How does a protein grip a patch where oily side chains lie among charges and polar backbone? Burying hydrocarbon pays, but any polar group stripped of water needs a new partner. That is the problem posed by this site on an Arm DNA-binding domain-containing protein from Pseudoalteromonas, and the binder is a nanobody. All structures and effects on binding here are computed, and none has been tested at the bench.

Target sequence: MASIKVKLTESILKNIPLEITKINDTEISGFYLNVGKPNKEGKRSQVYYLYYRLGGRGSRERRLALGSSSVITVSEARQLAKQYIGDVSRGIDVFYKRKKLR

Starting nanobody: EVQLQASGGGLVQPGGSLRLSCAASGIDIIFYSMSWYRQAPGKQREVVATIKPDGSINYQDSVEGRFTISRDMAKNTVYLQMNSLKPEDTAVYFCNAQLANNPRTQYWGQGTQVTVSS

Predicted starting complex, target first:
Amino acid sequence: MASIKVKLTESILKNIPLEITKINDTEISGFYLNVGKPNKEGKRSQVYYLYYRLGGRGSRERRLALGSSSVITVSEARQLAKQYIGDVSRGIDVFYKRKKLR
Amino acid sequence: EVQLQASGGGLVQPGGSLRLSCAASGIDIIFYSMSWYRQAPGKQREVVATIKPDGSINYQDSVEGRFTISRDMAKNTVYLQMNSLKPEDTAVYFCNAQLANNPRTQYWGQGTQVTVSS
């Protein structure tokens, strides 16, 4: 199981080596792609996430799913990540905000 | 099939310059730590320069400031620009691709000879 750090782009999604399960974006801290194991048909799930902490020492950690690469583009996922980071920097726990809107 | 094709070696006078190229096929170099190694006769192979997937670079102390590693993603190629060459830079140069944190997944190119002499 391996993770790497590289700028997430549409072009890198098609040939991700099997050993890589997480790709951390170089532009936005905490923004990453999670890549699942191949299913019976050889396909791998690809889901964008945002990881962040609320507060200081002993802070709560959040892993917020932003969407599958089959549904949203990397640009759309990056824009969502920027929006949520802005909310977090203003002290808003976007996990609860998003949960209530569901 | 993965191939790393190194080229650009040659004979050059002290103070001269060469540019080595390593064209990759069968892998996308963005996922790999790409390195140049060199081996002089009778010596162990040693790492000269590395560029990681995130773009961070490390050089051997003896070449820092004189050598520059770079990548061209469109050409899937890694370069080593070697300036201010010295006789002690004489060696066979090899390119290497290693998947981060997994030494079992690595590939070697064939060497290209660099000779620095008067």
């Amino acid at each position: 199981m391996a993770s790497i750090k590289v700028k997430l782009t549409e072009s890198i999604l098609k040939n991700i080596p099997l050993e890589i399960t997480k790709i951390n974006d170089t532009e936005i801290s905490g923004f990453y792609l999670n890549v699942g194991k191949p299913n019976k048909e050889g396909k791998r799930s690809q889901v964008y996430y945002l990881y962040y902490r609320l507060g200081g020492r002993g802070s709560r950690e959040r892993r917020l799913a932003l969407g599958s690469s089959s549904v949203i583009t990397v640009s759309e996922a990056r824009q969502l990540a920027k929006q949520y980071i802005g909310d977090v920097s203003r002290g808003i726990d976007v996990f609860y905000k998003r949960k209530k809107l569901r | 099939e993965v191939q790393l094709q190194a080229s650009g070696g040659g004979l050059v006078q002290p103070g001269g310059s060469l540019r080595l190229s390593c064209a990759a096929s069968g892998i996308d170099i963005i996922f790999y730590s790409m390195s140049w190694y060199r081996q002089a006769p009778g010596k162990q192979r040693e790492v000269v320069a590395t560029i990681k997937p995130d773009g961070s670079i490390n050089y051997q102390d003896s070449v820092e400031g004189r050598f520059t590693i770079s990548r061209d993603m469109a050409k899937n190629t890694v370069y080593l620009q070697m300036n201010s060459l010295k006789p002690e830079d004489t060696a066979v140069y090899f390119c290497n691709a290693q998947l981060a944190n997994n030494p079992r997944t690595q590939y070697w190119g064939q060497g290209t000879q660099v000779t620095v002499s008067s």

Numbering runs sequentially along each chain, without an antibody scheme. Each mutant is built on and compared with the reference, the best design so far. Swaps always refer to the binder.

What does L99F do in CDR3, where the leucine rests on target P17, E19 and I20? It is predicted to weaken binding sharply. No reliable pose emerges, perhaps because the rigid ring is too bulky for this spot.

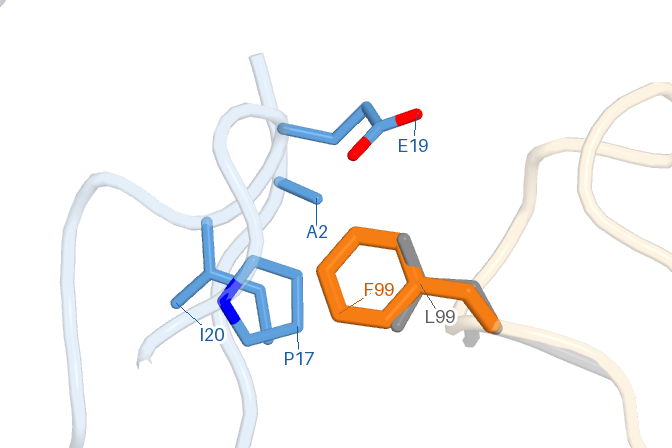
L99F overlaid on the reference pose near target P17, E19 and I20, with the old side chain gray, the new one orange and target residues blue. Only one of the repeated predictions is pictured each time, with dashes for its possible hydrogen bonds; the discussion ignores those that don't recur across predictions.

In CDR1, the binder's F31 nestles among target I4, I12, N15, I16, P17 and I20, so what follows from F31V? The mutant comes out far behind in the prediction, with no dependable pose. Valine is probably too short to span this pocket.

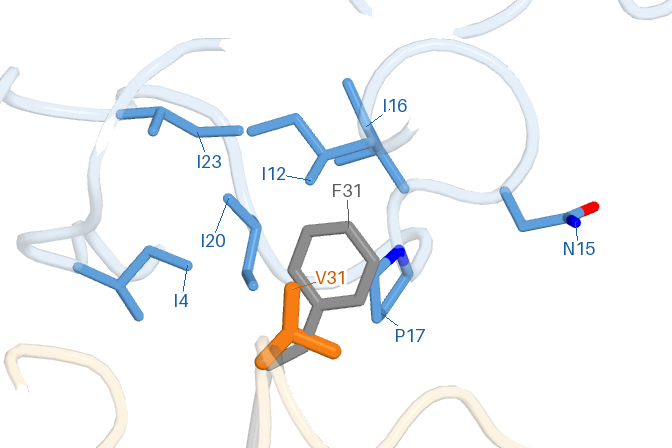
F31V overlaid on the reference pose near target I4, I12, I16 and I20.

How does F31M fare in the same pocket? It is inferior by the score. Methionine reaches target I4, I16 and P17 but loses I12, N15 and I20, although binder Y32 now meets P17. A flexible chain seems to fill the space less well than a flat ring.

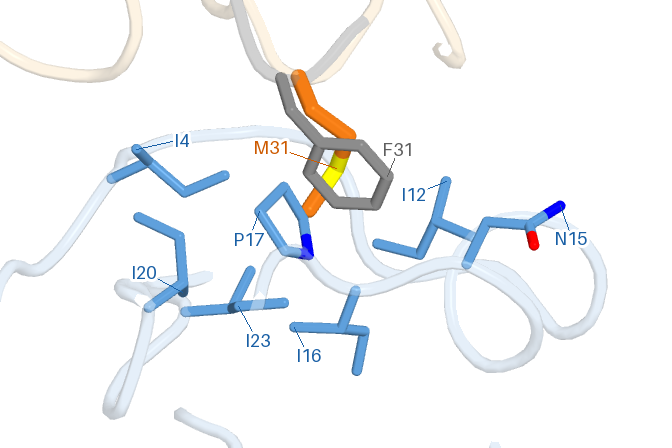
F31M with target I4, I12, I16, P17 and I20.

And F31H, which puts a different ring among those residues? The swap is computed to be highly unfavorable, and the pose is uncertain. Histidine is smaller and more polar, probably a poor match for isoleucine walls.

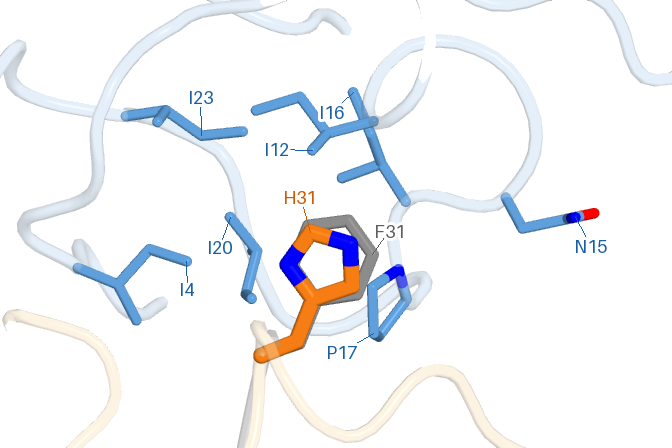
F31H overlaid on the reference pose near target I4, I12, I16 and I20.

What about F31Y/N102S, which alters the pocket ring and a CDR3 asparagine that grazes target E19? The prediction is about level, so the reference stands. Tyrosine keeps the packing and hydrogen-bonds to the backbone of target I12 and N15. Binder S102 finds no steady partner and T105 loses its hydrogen bond to target E19, so gains and losses may cancel.

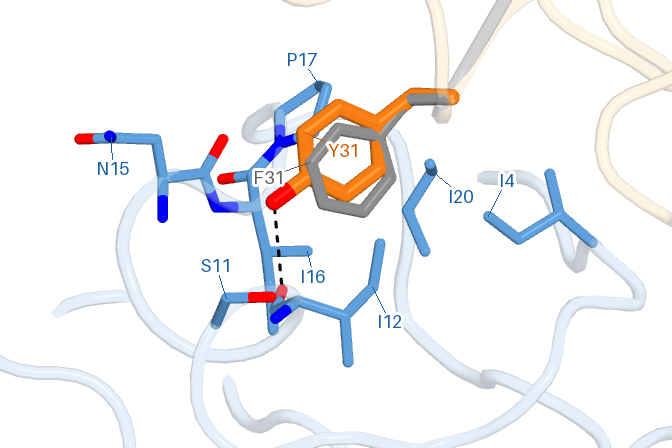
F31Y with target I4, I12, N15 and P17.

How does L99I change matters at the leucine lying against target P17, E19 and I20? It comes out ahead in the prediction and becomes the reference. Isoleucine keeps those partners, binder Y32 gains contact with target P17, and binder T105 trades its hydrogen bond to E19 for packing. Earlier branching may help the neighboring side chains settle.

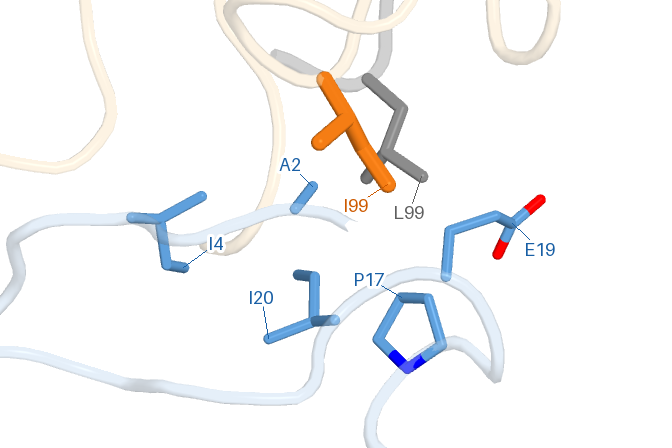
L99I with target P17, E19 and I20.

What happens with F31Y/P53T, pairing the pocket ring with a CDR2 proline that brushes target K5 and V6? This mutant is superior by the score, and both swaps carry forward. Tyrosine keeps the packing and hydrogen-bonds to the backbone of target I12, while threonine bonds to that of K5. Both plausibly satisfy polar backbone groups, though their contributions cannot be separated.

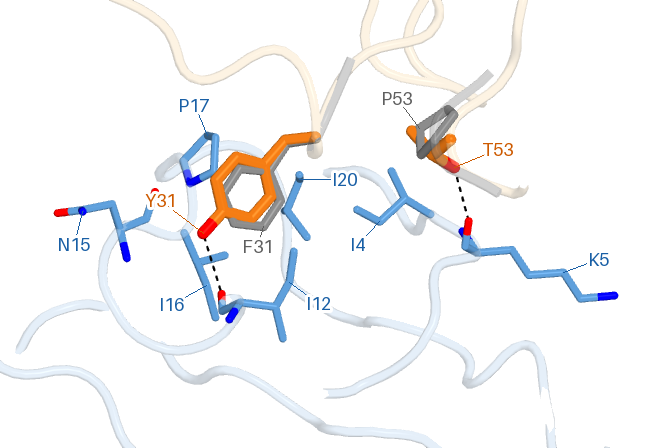
F31Y/P53T with target K5, I12, N15 and P17.

Binder Y31 now fills the pocket, Y32 leans on target P17, and N101 hydrogen-bonds to target S3, so what does Y31L/Y32L/N101T do? Predicted binding is much weaker, and no convincing pose is found. Losing both rings is a likely cause, but the third swap may contribute.

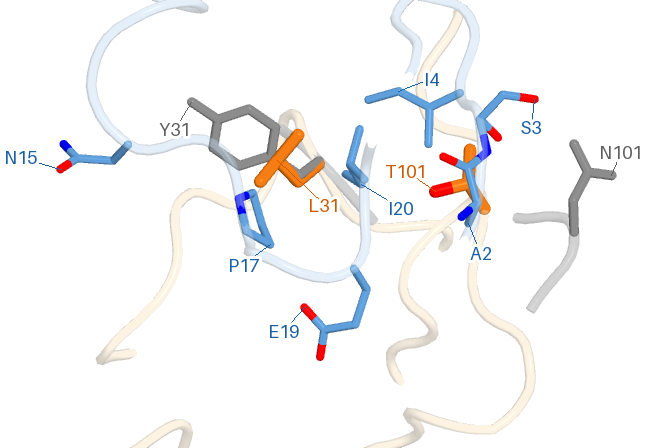
Y31L/N101T overlaid on the reference pose near target S3, I4, P17 and I20.

What of Y31N/Y32G/D54Y, which changes those two tyrosines and the CDR2 aspartate that packs on target K5 and pairs with it backbone to backbone? It is far inferior by the score, and its placement is unresolved. Asparagine and glycine presumably leave too little hydrophobic surface, though no swap is tested alone.

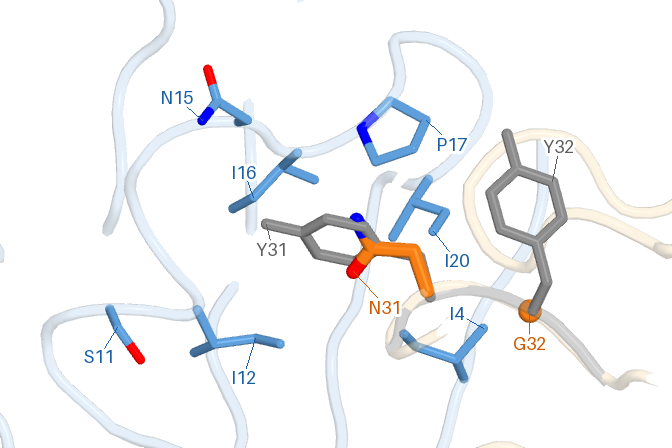
Y31N/Y32G overlaid on the reference pose near target I12, N15, I16 and P17.

Where does Y31F/N102D land, removing the hydroxyl bonded to target I12 and an asparagine that skims target A2 and E19? It falls behind in the prediction. Phenylalanine loses that bond and the contact with I4, and aspartate has no steady partner. Repulsion from E19 is possible, but either swap could be responsible.

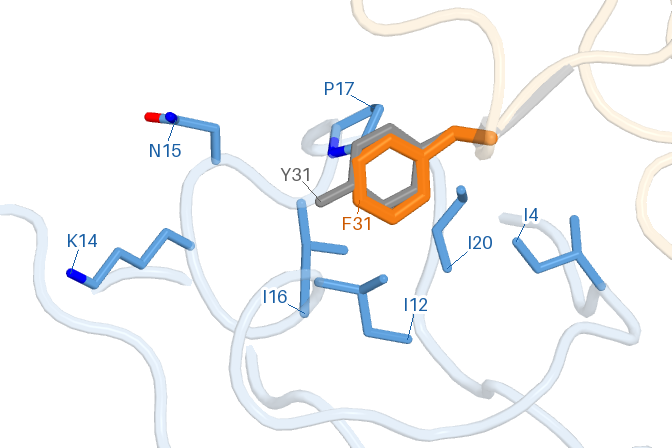
Y31F with target I4, I12, N15 and P17.

How does D54Y/N101E affect a binder whose aspartate pairs with target K5 and whose asparagine bonds to target S3? It is computed to be unfavorable. Tyrosine preserves the backbone pairing and packing, while glutamate only grazes S3. The lost hydrogen bond may matter, as may removing a negative charge beside a lysine.

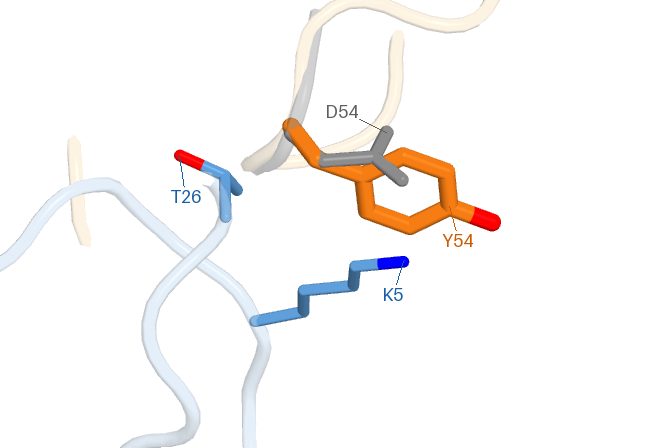
D54Y with target K5 and T26.

What comes of Y31H/Y32L, at the pocket tyrosine and its neighbor on target P17? The pair is predicted to weaken binding greatly. The nanobody takes a different pose, with histidine against target L64, L66, L80 and Y84 and hydrogen-bonded to Y84 and the A65 backbone. Leucine makes no lasting contact. Without the tyrosines, the original site apparently loses its hold.

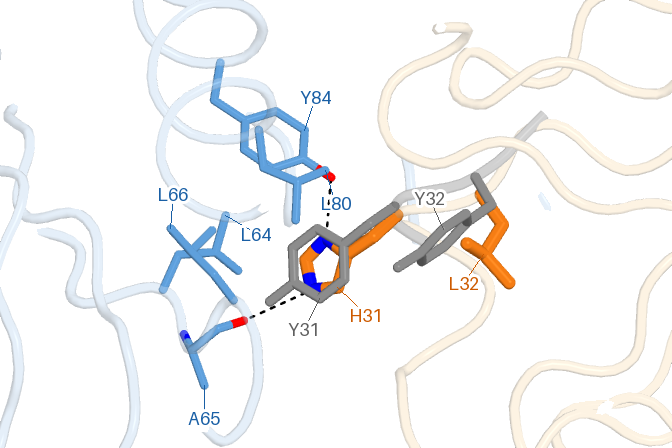
Y31H/Y32L with target L64, A65, L66, L80 and Y84, the reference overlaid on the mutant's pose.

What results from Y31F/A100R/N101S, where the pocket tyrosine bonds to target I12, the alanine brushes target A2 and S3, and the asparagine bonds to S3? The combination is computed to be favorable and becomes the reference. Phenylalanine keeps the pocket packing without the hydrogen bond, arginine just reaches A2, and serine rests on target E19. These contacts do not readily explain the gain, although they show that the tyrosine hydroxyl is dispensable in this setting.

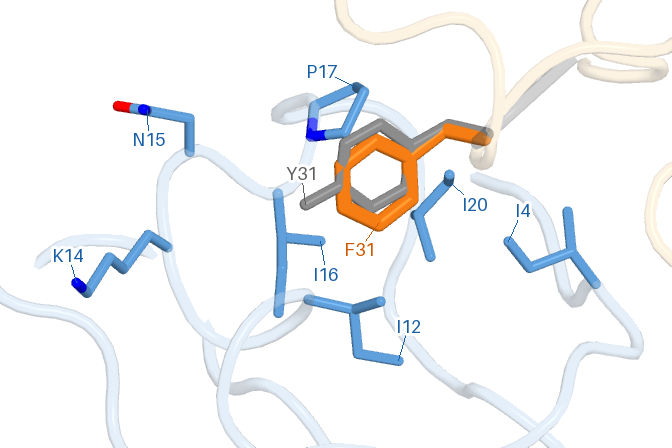
Y31F with target I4, I12, I16, P17 and I20.

What does T53D do at the threonine bonded to the backbone of target K5? It comes out far behind in the prediction, without a trustworthy pose. Aspartate's side chain cannot ordinarily donate a hydrogen bond, and burying its charge against backbone is probably costly.

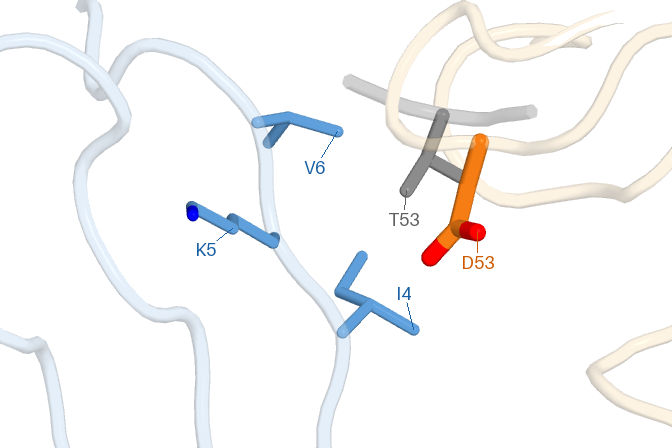
T53D overlaid on the reference pose near target I4, K5 and V6.

How about F31W/T53H, changing both the pocket phenylalanine and the threonine on target K5? By the score it is greatly inferior, and no pose is well supported. Both side chains grow, so crowding at either position could be the cause.

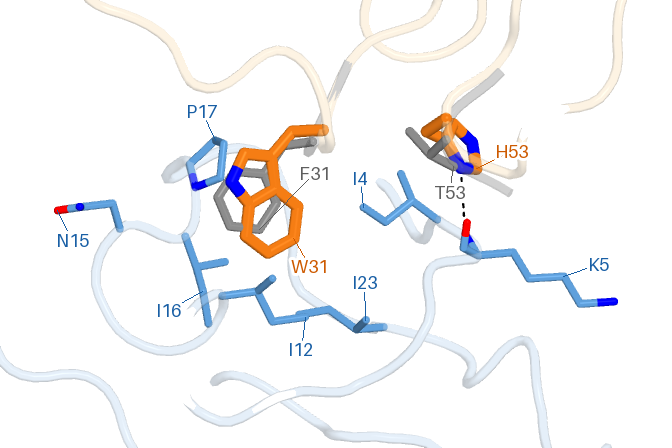
F31W/T53H overlaid on the reference pose near target I4, K5, I12 and P17.

What is the effect of Y32K/D54Q/N102Q, whose original residues lean on target P17, pair with K5 and graze M1, respectively? The set is computed to be strongly unfavorable. Lysine forms a salt bridge with target E19, and the glutamines keep the earlier contacts. However, binder I99 leaves target P17, S101 leaves E19, and T105 loses its hydrogen bond to E19. The salt bridge may come at the expense of CDR3's fit.

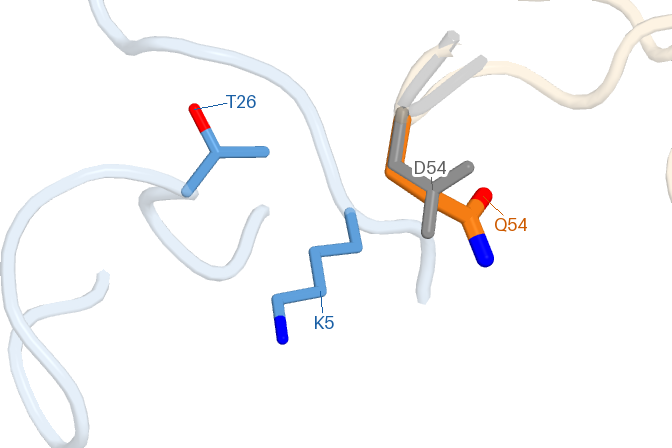
D54Q with target K5 and T26.

The best design overall carries P53T/L99I/A100R/N101S, with phenylalanine restored at position 31. It comes out far ahead of the start in the prediction, with a confidently modeled interface.

Final nanobody: EVQLQASGGGLVQPGGSLRLSCAASGIDIIFYSMSWYRQAPGKQREVVATIKTDGSINYQDSVEGRFTISRDMAKNTVYLQMNSLKPEDTAVYFCNAQIRSNPRTQYWGQGTQVTVSS

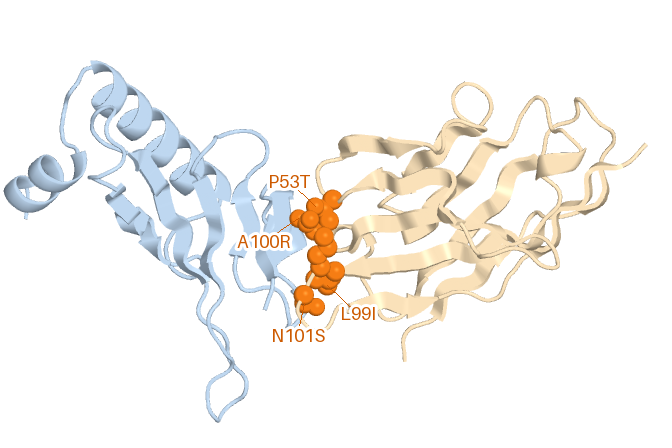
The whole final complex, with the target pale blue, the binder pale orange and side chains that differ from the start as orange spheres.

For this target, the predictions favor phenylalanine or tyrosine at binder position 31, filling the pocket lined by target I4, I12, N15, I16, P17 and I20. Beside it, binder I30 covers target V6 and I12, and Y32 covers P17. In CDR2, they favor a small hydrogen-bond donor, threonine, at 53, with D54 pairing to the backbone of target K5. In CDR3, they favor isoleucine at 99 against target P17 and I20, with the small polar S101 and T105 meeting E19, though the support for S101 and R100 comes only from a combined mutant.

The predictions discourage smaller or nonaromatic residues at binder position 31, phenylalanine at 99 and aspartate at 53. Tryptophan at 31, histidine at 53 and replacements for Y32 or D54 are also suspect, but appear only alongside other swaps. A new salt bridge is unlikely to be worth having if it disturbs the surrounding packing.